# Substitutions in a nanobody against GABARAPL2

The nanobody in this example covers a surface of gamma-aminobutyric acid receptor-associated protein-like 2 (GABARAPL2) made up of one face of a helix, the neighbouring strands and their adjoining loops. Hydrophobic side chains lie there among polar and charged ones. All structures and effects on binding described here come from computation, and none has been measured.

Target sequence: GRTQVAGGGGPGAREPAHGQARPSVRCVSPTEHRCVESAKIRAKYPDRVPVIVEKVSGSQIVDIDKRKYLVPSDITVAQFMWIIRKRIQLPSEKAIFLFVDKTVPQSSLTMGQLYEKEKDEDGFLYVAYSGENTFGF

Starting nanobody: QLQLVESGGGLVQAGGSLRLSCTASGSTVRMGWFRQGPGKEREFVASIIVYDDSTYYADSVKGRFTISRDNAKNTLYLQMNSLKSEDTAVYYCAAIDIDSPYLVWDHWGKGTRVTVSS

Predicted complex (target, then binder):
């Protein structure tokens, strides 16, 4: 945890811009293991991208039973959303929304394109899902 | 526990055609065909996404092979046309199970042999 309140006072302190070459909070703690893990995955499965799927805190949608995926780089975000729906057995009348860094990704992007654009410094792409079309909580 | 059963392999002359079939015993998110020629490593041939029937082909078979599915029968097909001696291989059906922990090709059939004679 570095940047949210680390400045000692300003509620307006901002996260470092994407593209800074430094470890994230996720990489420093148990996530040093994740940096090694993602590198091994990329070497062993070059046609896959490592993704962690999390429920948005406070959402009433059902929890996913497995959070780590090796996602084929050639499938679209739309196809991956369908996989998540099936995995959590979400009824067809219930909505699901995906977020990356609090933003809804374009559904036509491939997961490989999304990964290269939005991957975390630990080498994983973090995708959040919710039953509500808000990340603002 | 997903079972995949291939059929349709055989001996065929160059220029000929074969259709391979693979029946799955459970739900999948992606199905595909791989092949292994003599002395070679297993290679990707084609795949299809269950959600929208999107298809993907290796360059070596594009235009000659067609992958398709019959959703009602939970059966995958590979129509192979204009066969060449280089297509001689054991063809494996593979699937990504909805319950796969890593969405990898976790399930494989035993294979069906295709021999293309000149």

Residues are numbered sequentially along each chain, without an antibody numbering scheme. Each candidate carries one substitution in the binder and is compared with the incumbent, the best design so far.

1. Binding with L103S is predicted to worsen sharply. In the starting design, L103 rests against the target's Y69, V71, P72 and I83, and its backbone hydrogen-bonds to R48. With serine, the binder cannot be placed reliably on the target. A small polar side chain probably leaves this hydrophobic patch poorly covered.

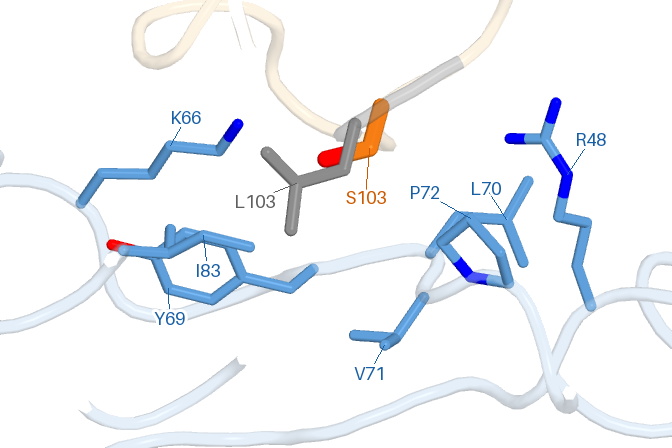
L103S near target R48, Y69, V71, P72 and I83, with the old side chain in gray, the new one in orange and target residues in blue. Dashes in these pictures mark polar contacts in a single prediction; the text goes by what most predictions agree on, which may be fewer bonds.

2. With Y51R in place, the nanobody is expected to bind far worse. The tyrosine lies against Q79 and W82 on the target's helix, whereas the arginine candidate yields no dependable complex. A flexible, charged side chain seems a poor replacement for an aromatic ring beside tryptophan.

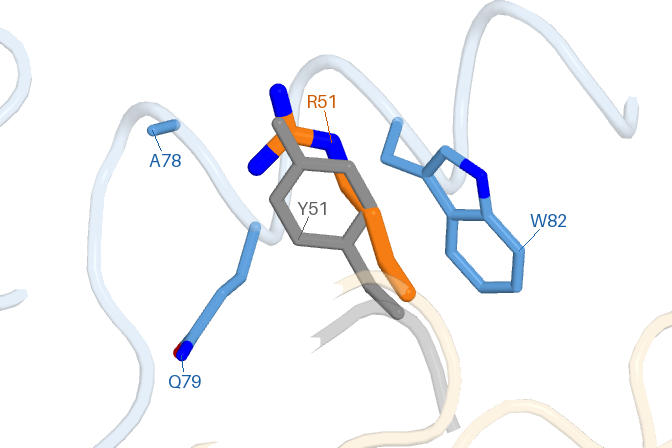
Y51R beside target A78, Q79 and W82.

3. With I49K, predicted binding is much weaker than for the incumbent. I49 contacts the target's Q79, and lysine leaves the binding arrangement uncertain. The cost of bringing a charge into a packed position is a plausible cause. The starting design remains the incumbent.

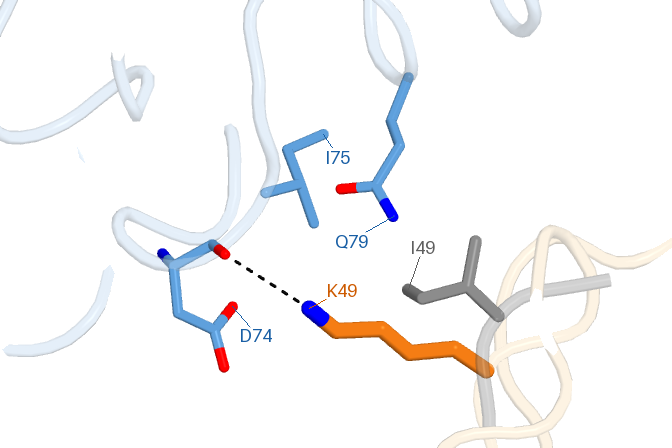
I49K with target D74, I75 and Q79.

4. Think of Y102I as an upgrade to predicted binding. Both side chains lean on the target's L70, but the neighbours change: binder P101 and L103 gain backbone-to-backbone hydrogen bonds with L70, and P101 now meets target Y69. The smaller, β-branched isoleucine may let the loop settle along the target's strand. This apparently outweighs the loss of packing between binder V29 and target W82, and between binder Y56 and target D74. The candidate becomes the incumbent.

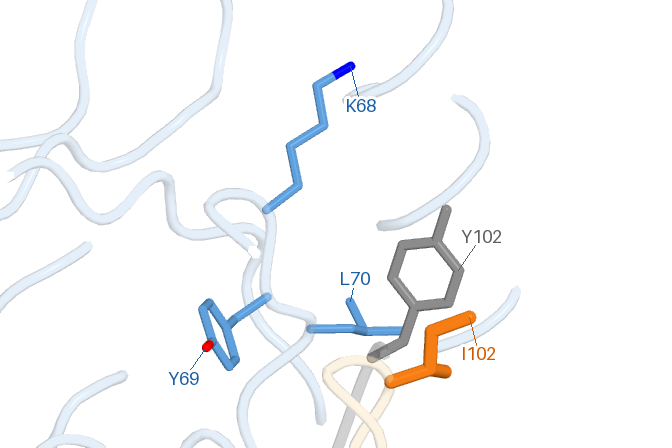
Y102I beside target K68, Y69 and L70.

5. The Y51R variant of this new incumbent is predicted to bind far worse. Here the tyrosine touches the target's A78 as well as Q79 and W82, and arginine again gives no trustworthy placement. The added backbone bonds at the strand do not appear to compensate for disturbing the helix contact.

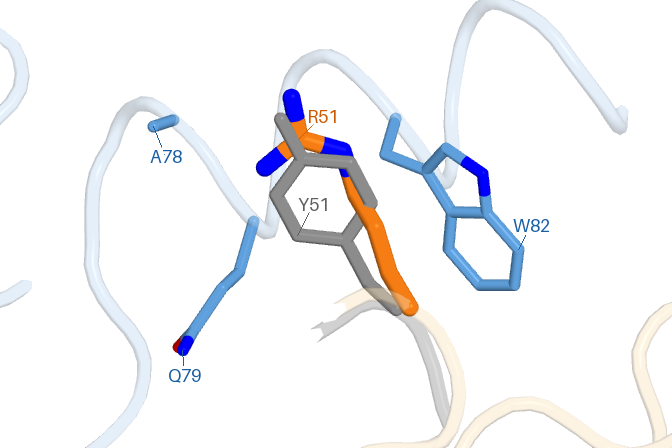
Y51R with target A78, Q79 and W82.

6. For I96L, the prediction is enhanced binding. Isoleucine only grazes the target's R48 and P72, while leucine packs against P72, although binder L103 loses its contact with target V71. Leucine has the same composition but branches farther from the backbone, which may bring its methyl groups within reach of the proline ring. I96L is carried forward with Y102I.

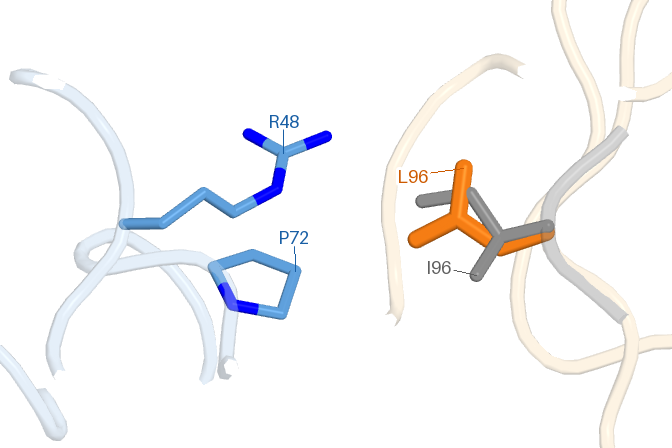
I96L near target R48 and P72.

7. Binding with S100A is predicted to worsen greatly. In the incumbent, S100 makes only marginal contact with the target's R87, yet alanine leaves no reliable complex. The contacts do not explain this. One possibility is that the serine hydroxyl helps to shape the binder's own loop.

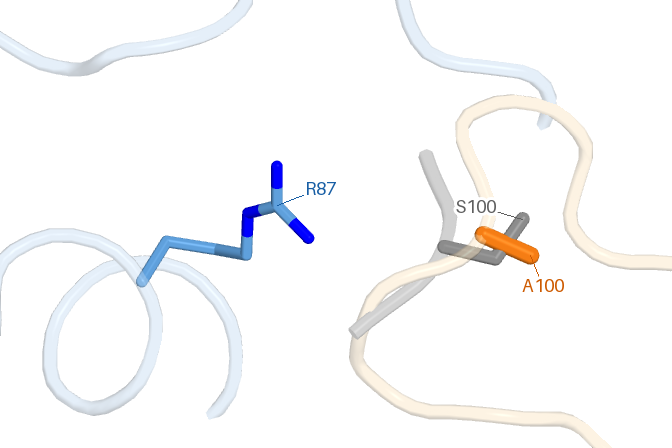
S100A near target R87, with the variant laid onto the incumbent's pose.

8. With W105M in place, the nanobody is expected to bind much worse. W105 merely brushes the target's R48, but with methionine the binder's position becomes uncertain. So slight a contact cannot account for the loss, and the large ring may instead support the binding loop from within the nanobody.

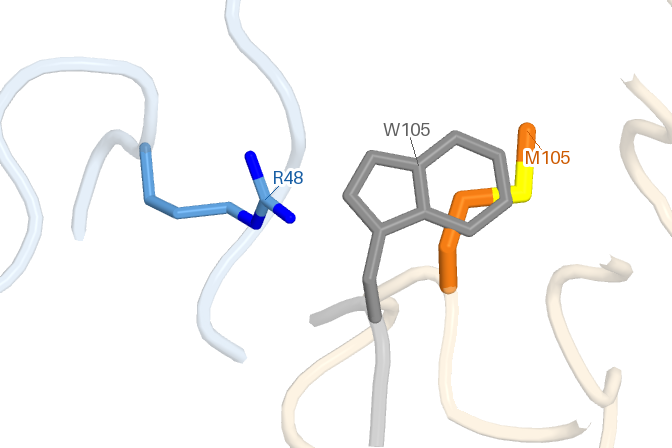
W105M beside target R48.

9. With S54L, computed binding is about the same as for the incumbent. Serine hydrogen-bonds to the target's Q79, which leucine scarcely reaches. That bond seems dispensable, perhaps because binder D52 also offers Q79 a polar partner. The incumbent keeps its serine.

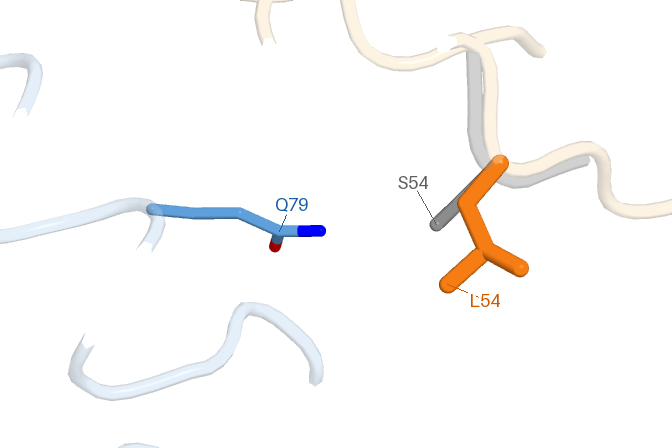
S54L beside target Q79.

10. Think of L103R as a large downgrade to predicted binding. L103 now sits against the target's P72 and hydrogen-bonds through its backbone to R48 and L70. Arginine gives no convincing bound structure. Like serine, it removes a compact hydrophobic group, and its positive charge may also be unwelcome near target R48.

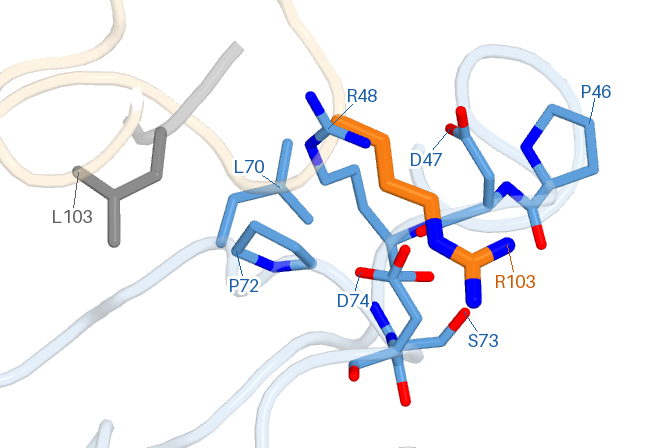
L103R laid onto the incumbent's pose, among target residues including D47, R48, L70, P72 and D74.

11. The I98L variant is predicted to bind the target better. Either residue contacts the target's K86 and forms a backbone hydrogen bond to R87, and leucine gives up isoleucine's contact with W82. The contacts therefore do not explain the gain, though leucine may fit the loop with less strain. I98L joins Y102I and I96L in the incumbent.

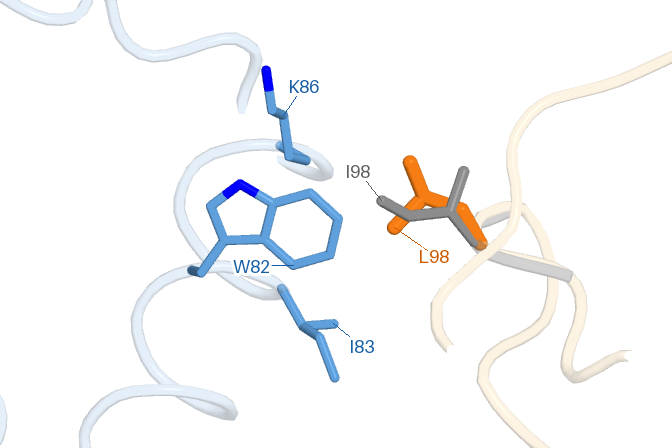
I98L with target W82, I83 and K86.

12. For L96R, the prediction is greatly reduced binding. Leucine rests on the target's P72, while the arginine candidate finds no dependable placement. Taken with the isoleucine comparison, this suggests that the position suits a nonpolar side chain shaped to meet the proline. A long cation close to target R48 is probably a poor match.

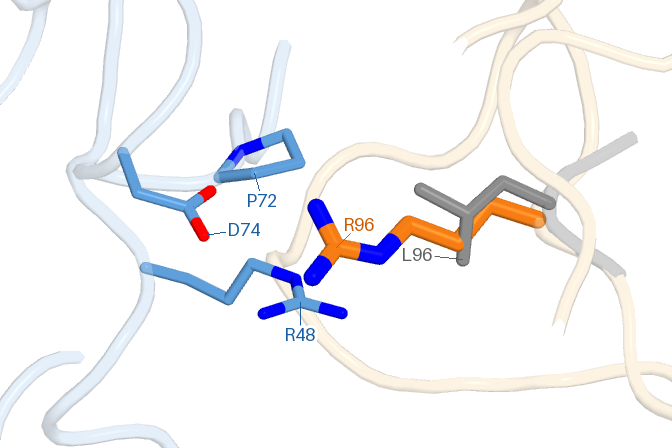
L96R laid onto the incumbent's pose, near target R48, P72 and D74.

13. Binding with Y51F is predicted to hold. Phenylalanine lies against the target's Q79 and W82 just as tyrosine does. Since removing the hydroxyl changes little and arginine fares badly on both occasions, the ring is probably the useful part of this residue. The incumbent retains Y51.

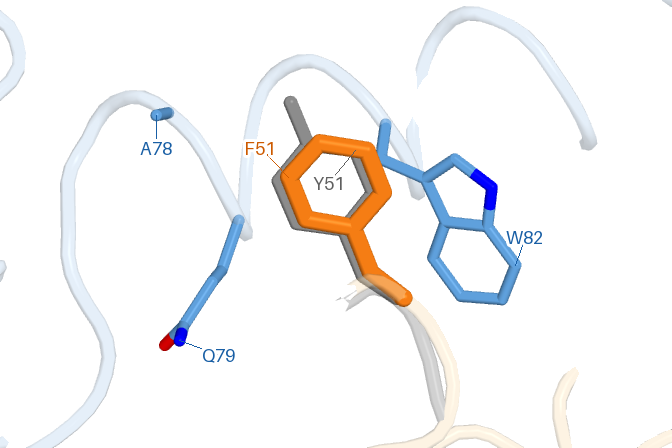
Y51F beside target A78, Q79 and W82, with the incumbent laid onto the candidate's pose.

14. With D99W in place, the nanobody is expected to bind about equally well. The backbone hydrogen bond to the target's R87 persists, tryptophan adds packing against R87 and Q89, and binder V29 regains contact with target W82. Additional contacts need not improve a design, and this position may contribute mainly through its backbone. The substitution is not carried forward.

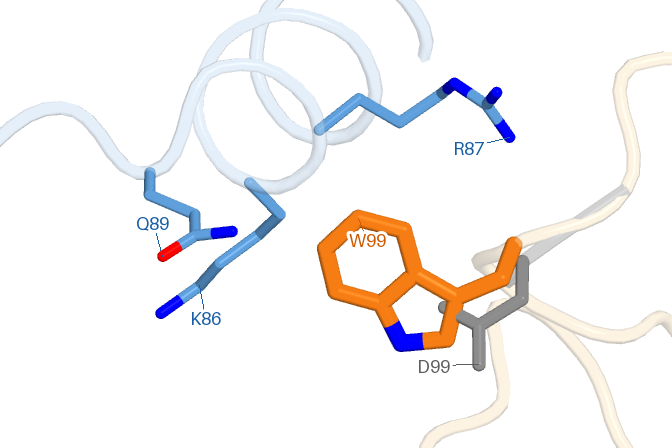
D99W with target K86, R87 and Q89.

15. With S100E, predicted binding is far weaker than for the incumbent. Serine hardly touches the target's R87, and although glutamate could in principle pair with that arginine, no reliable complex emerges. The contacts again offer no explanation. The losses with both alanine and glutamate suggest that the loop depends on a residue that is both small and polar.

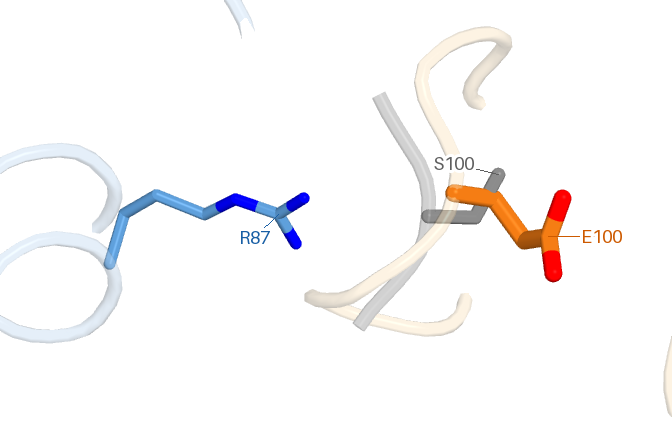
S100E near target R87.

16. Think of L103Y as a severe downgrade to predicted binding. Leucine provides packing against the target's P72 and backbone bonds to R48 and L70, whereas tyrosine leaves the binder without a well-defined position. Its ring is probably too bulky for the space. Together with serine and arginine, it points to a site that selects for both size and nonpolar character.

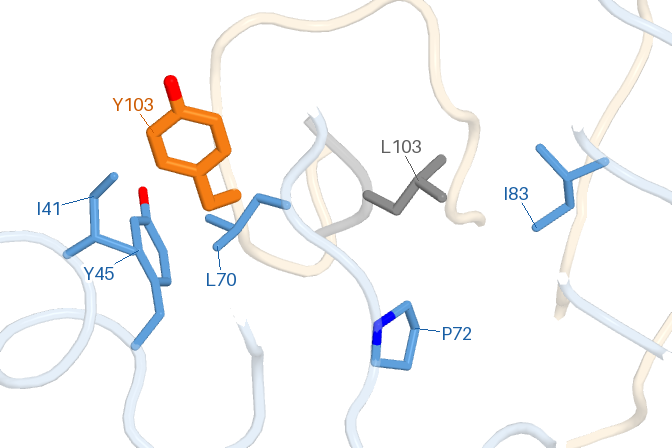
L103Y laid onto the incumbent's pose, among target I41, Y45, L70, P72 and I83.

The best design in the series is candidate 11, which combines I96L, I98L and Y102I. It is predicted to bind far better than the starting nanobody, and its interface is modelled with confidence.

Final nanobody: QLQLVESGGGLVQAGGSLRLSCTASGSTVRMGWFRQGPGKEREFVASIIVYDDSTYYADSVKGRFTISRDNAKNTLYLQMNSLKSEDTAVYYCAALDLDSPILVWDHWGKGTRVTVSS

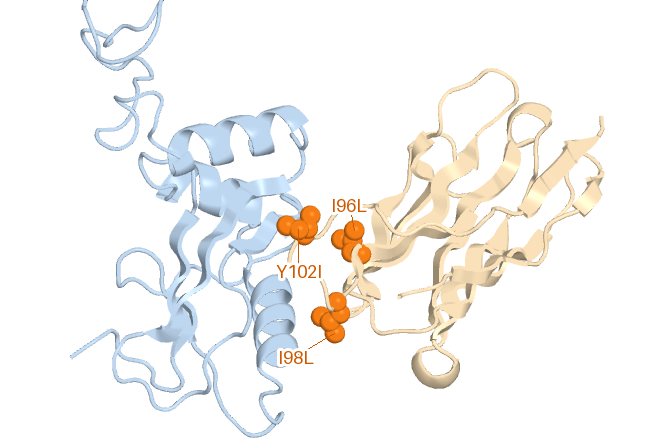
The whole final complex, with the target in pale blue, the binder in pale orange and the side chains changed by I96L, I98L and Y102I as orange spheres.

Against this target, the predictions favor a binder loop with medium-sized aliphatic side chains and a backbone free to pair with the target's strand. Leucines at binder positions 96 and 103 meet target P72, leucine at 98 meets K86, and isoleucine at 102 meets L70. Binder V104 adds packing against target Y45, R48 and L70. The backbones of binder residues 101 and 103 hydrogen-bond to target L70, and those of 98 and 99 to R87.

At the target's helix, the predictions favor an aromatic ring at binder position 51, either tyrosine or phenylalanine, against Q79 and W82, with isoleucine retained at 49. The salt bridge from binder R30 to target D74 and the hydrogen bond from binder D52 to target Q79 are present in both the starting and final designs, although no candidate tests them. Positions 54 and 99 tolerate the larger residues tried, without benefit.

The changes to avoid are a positive charge at binder positions 49, 51, 96 or 103, and a small polar or bulky aromatic residue at 103. The predictions also favor keeping the binder's S100 and W105, however little they touch the target.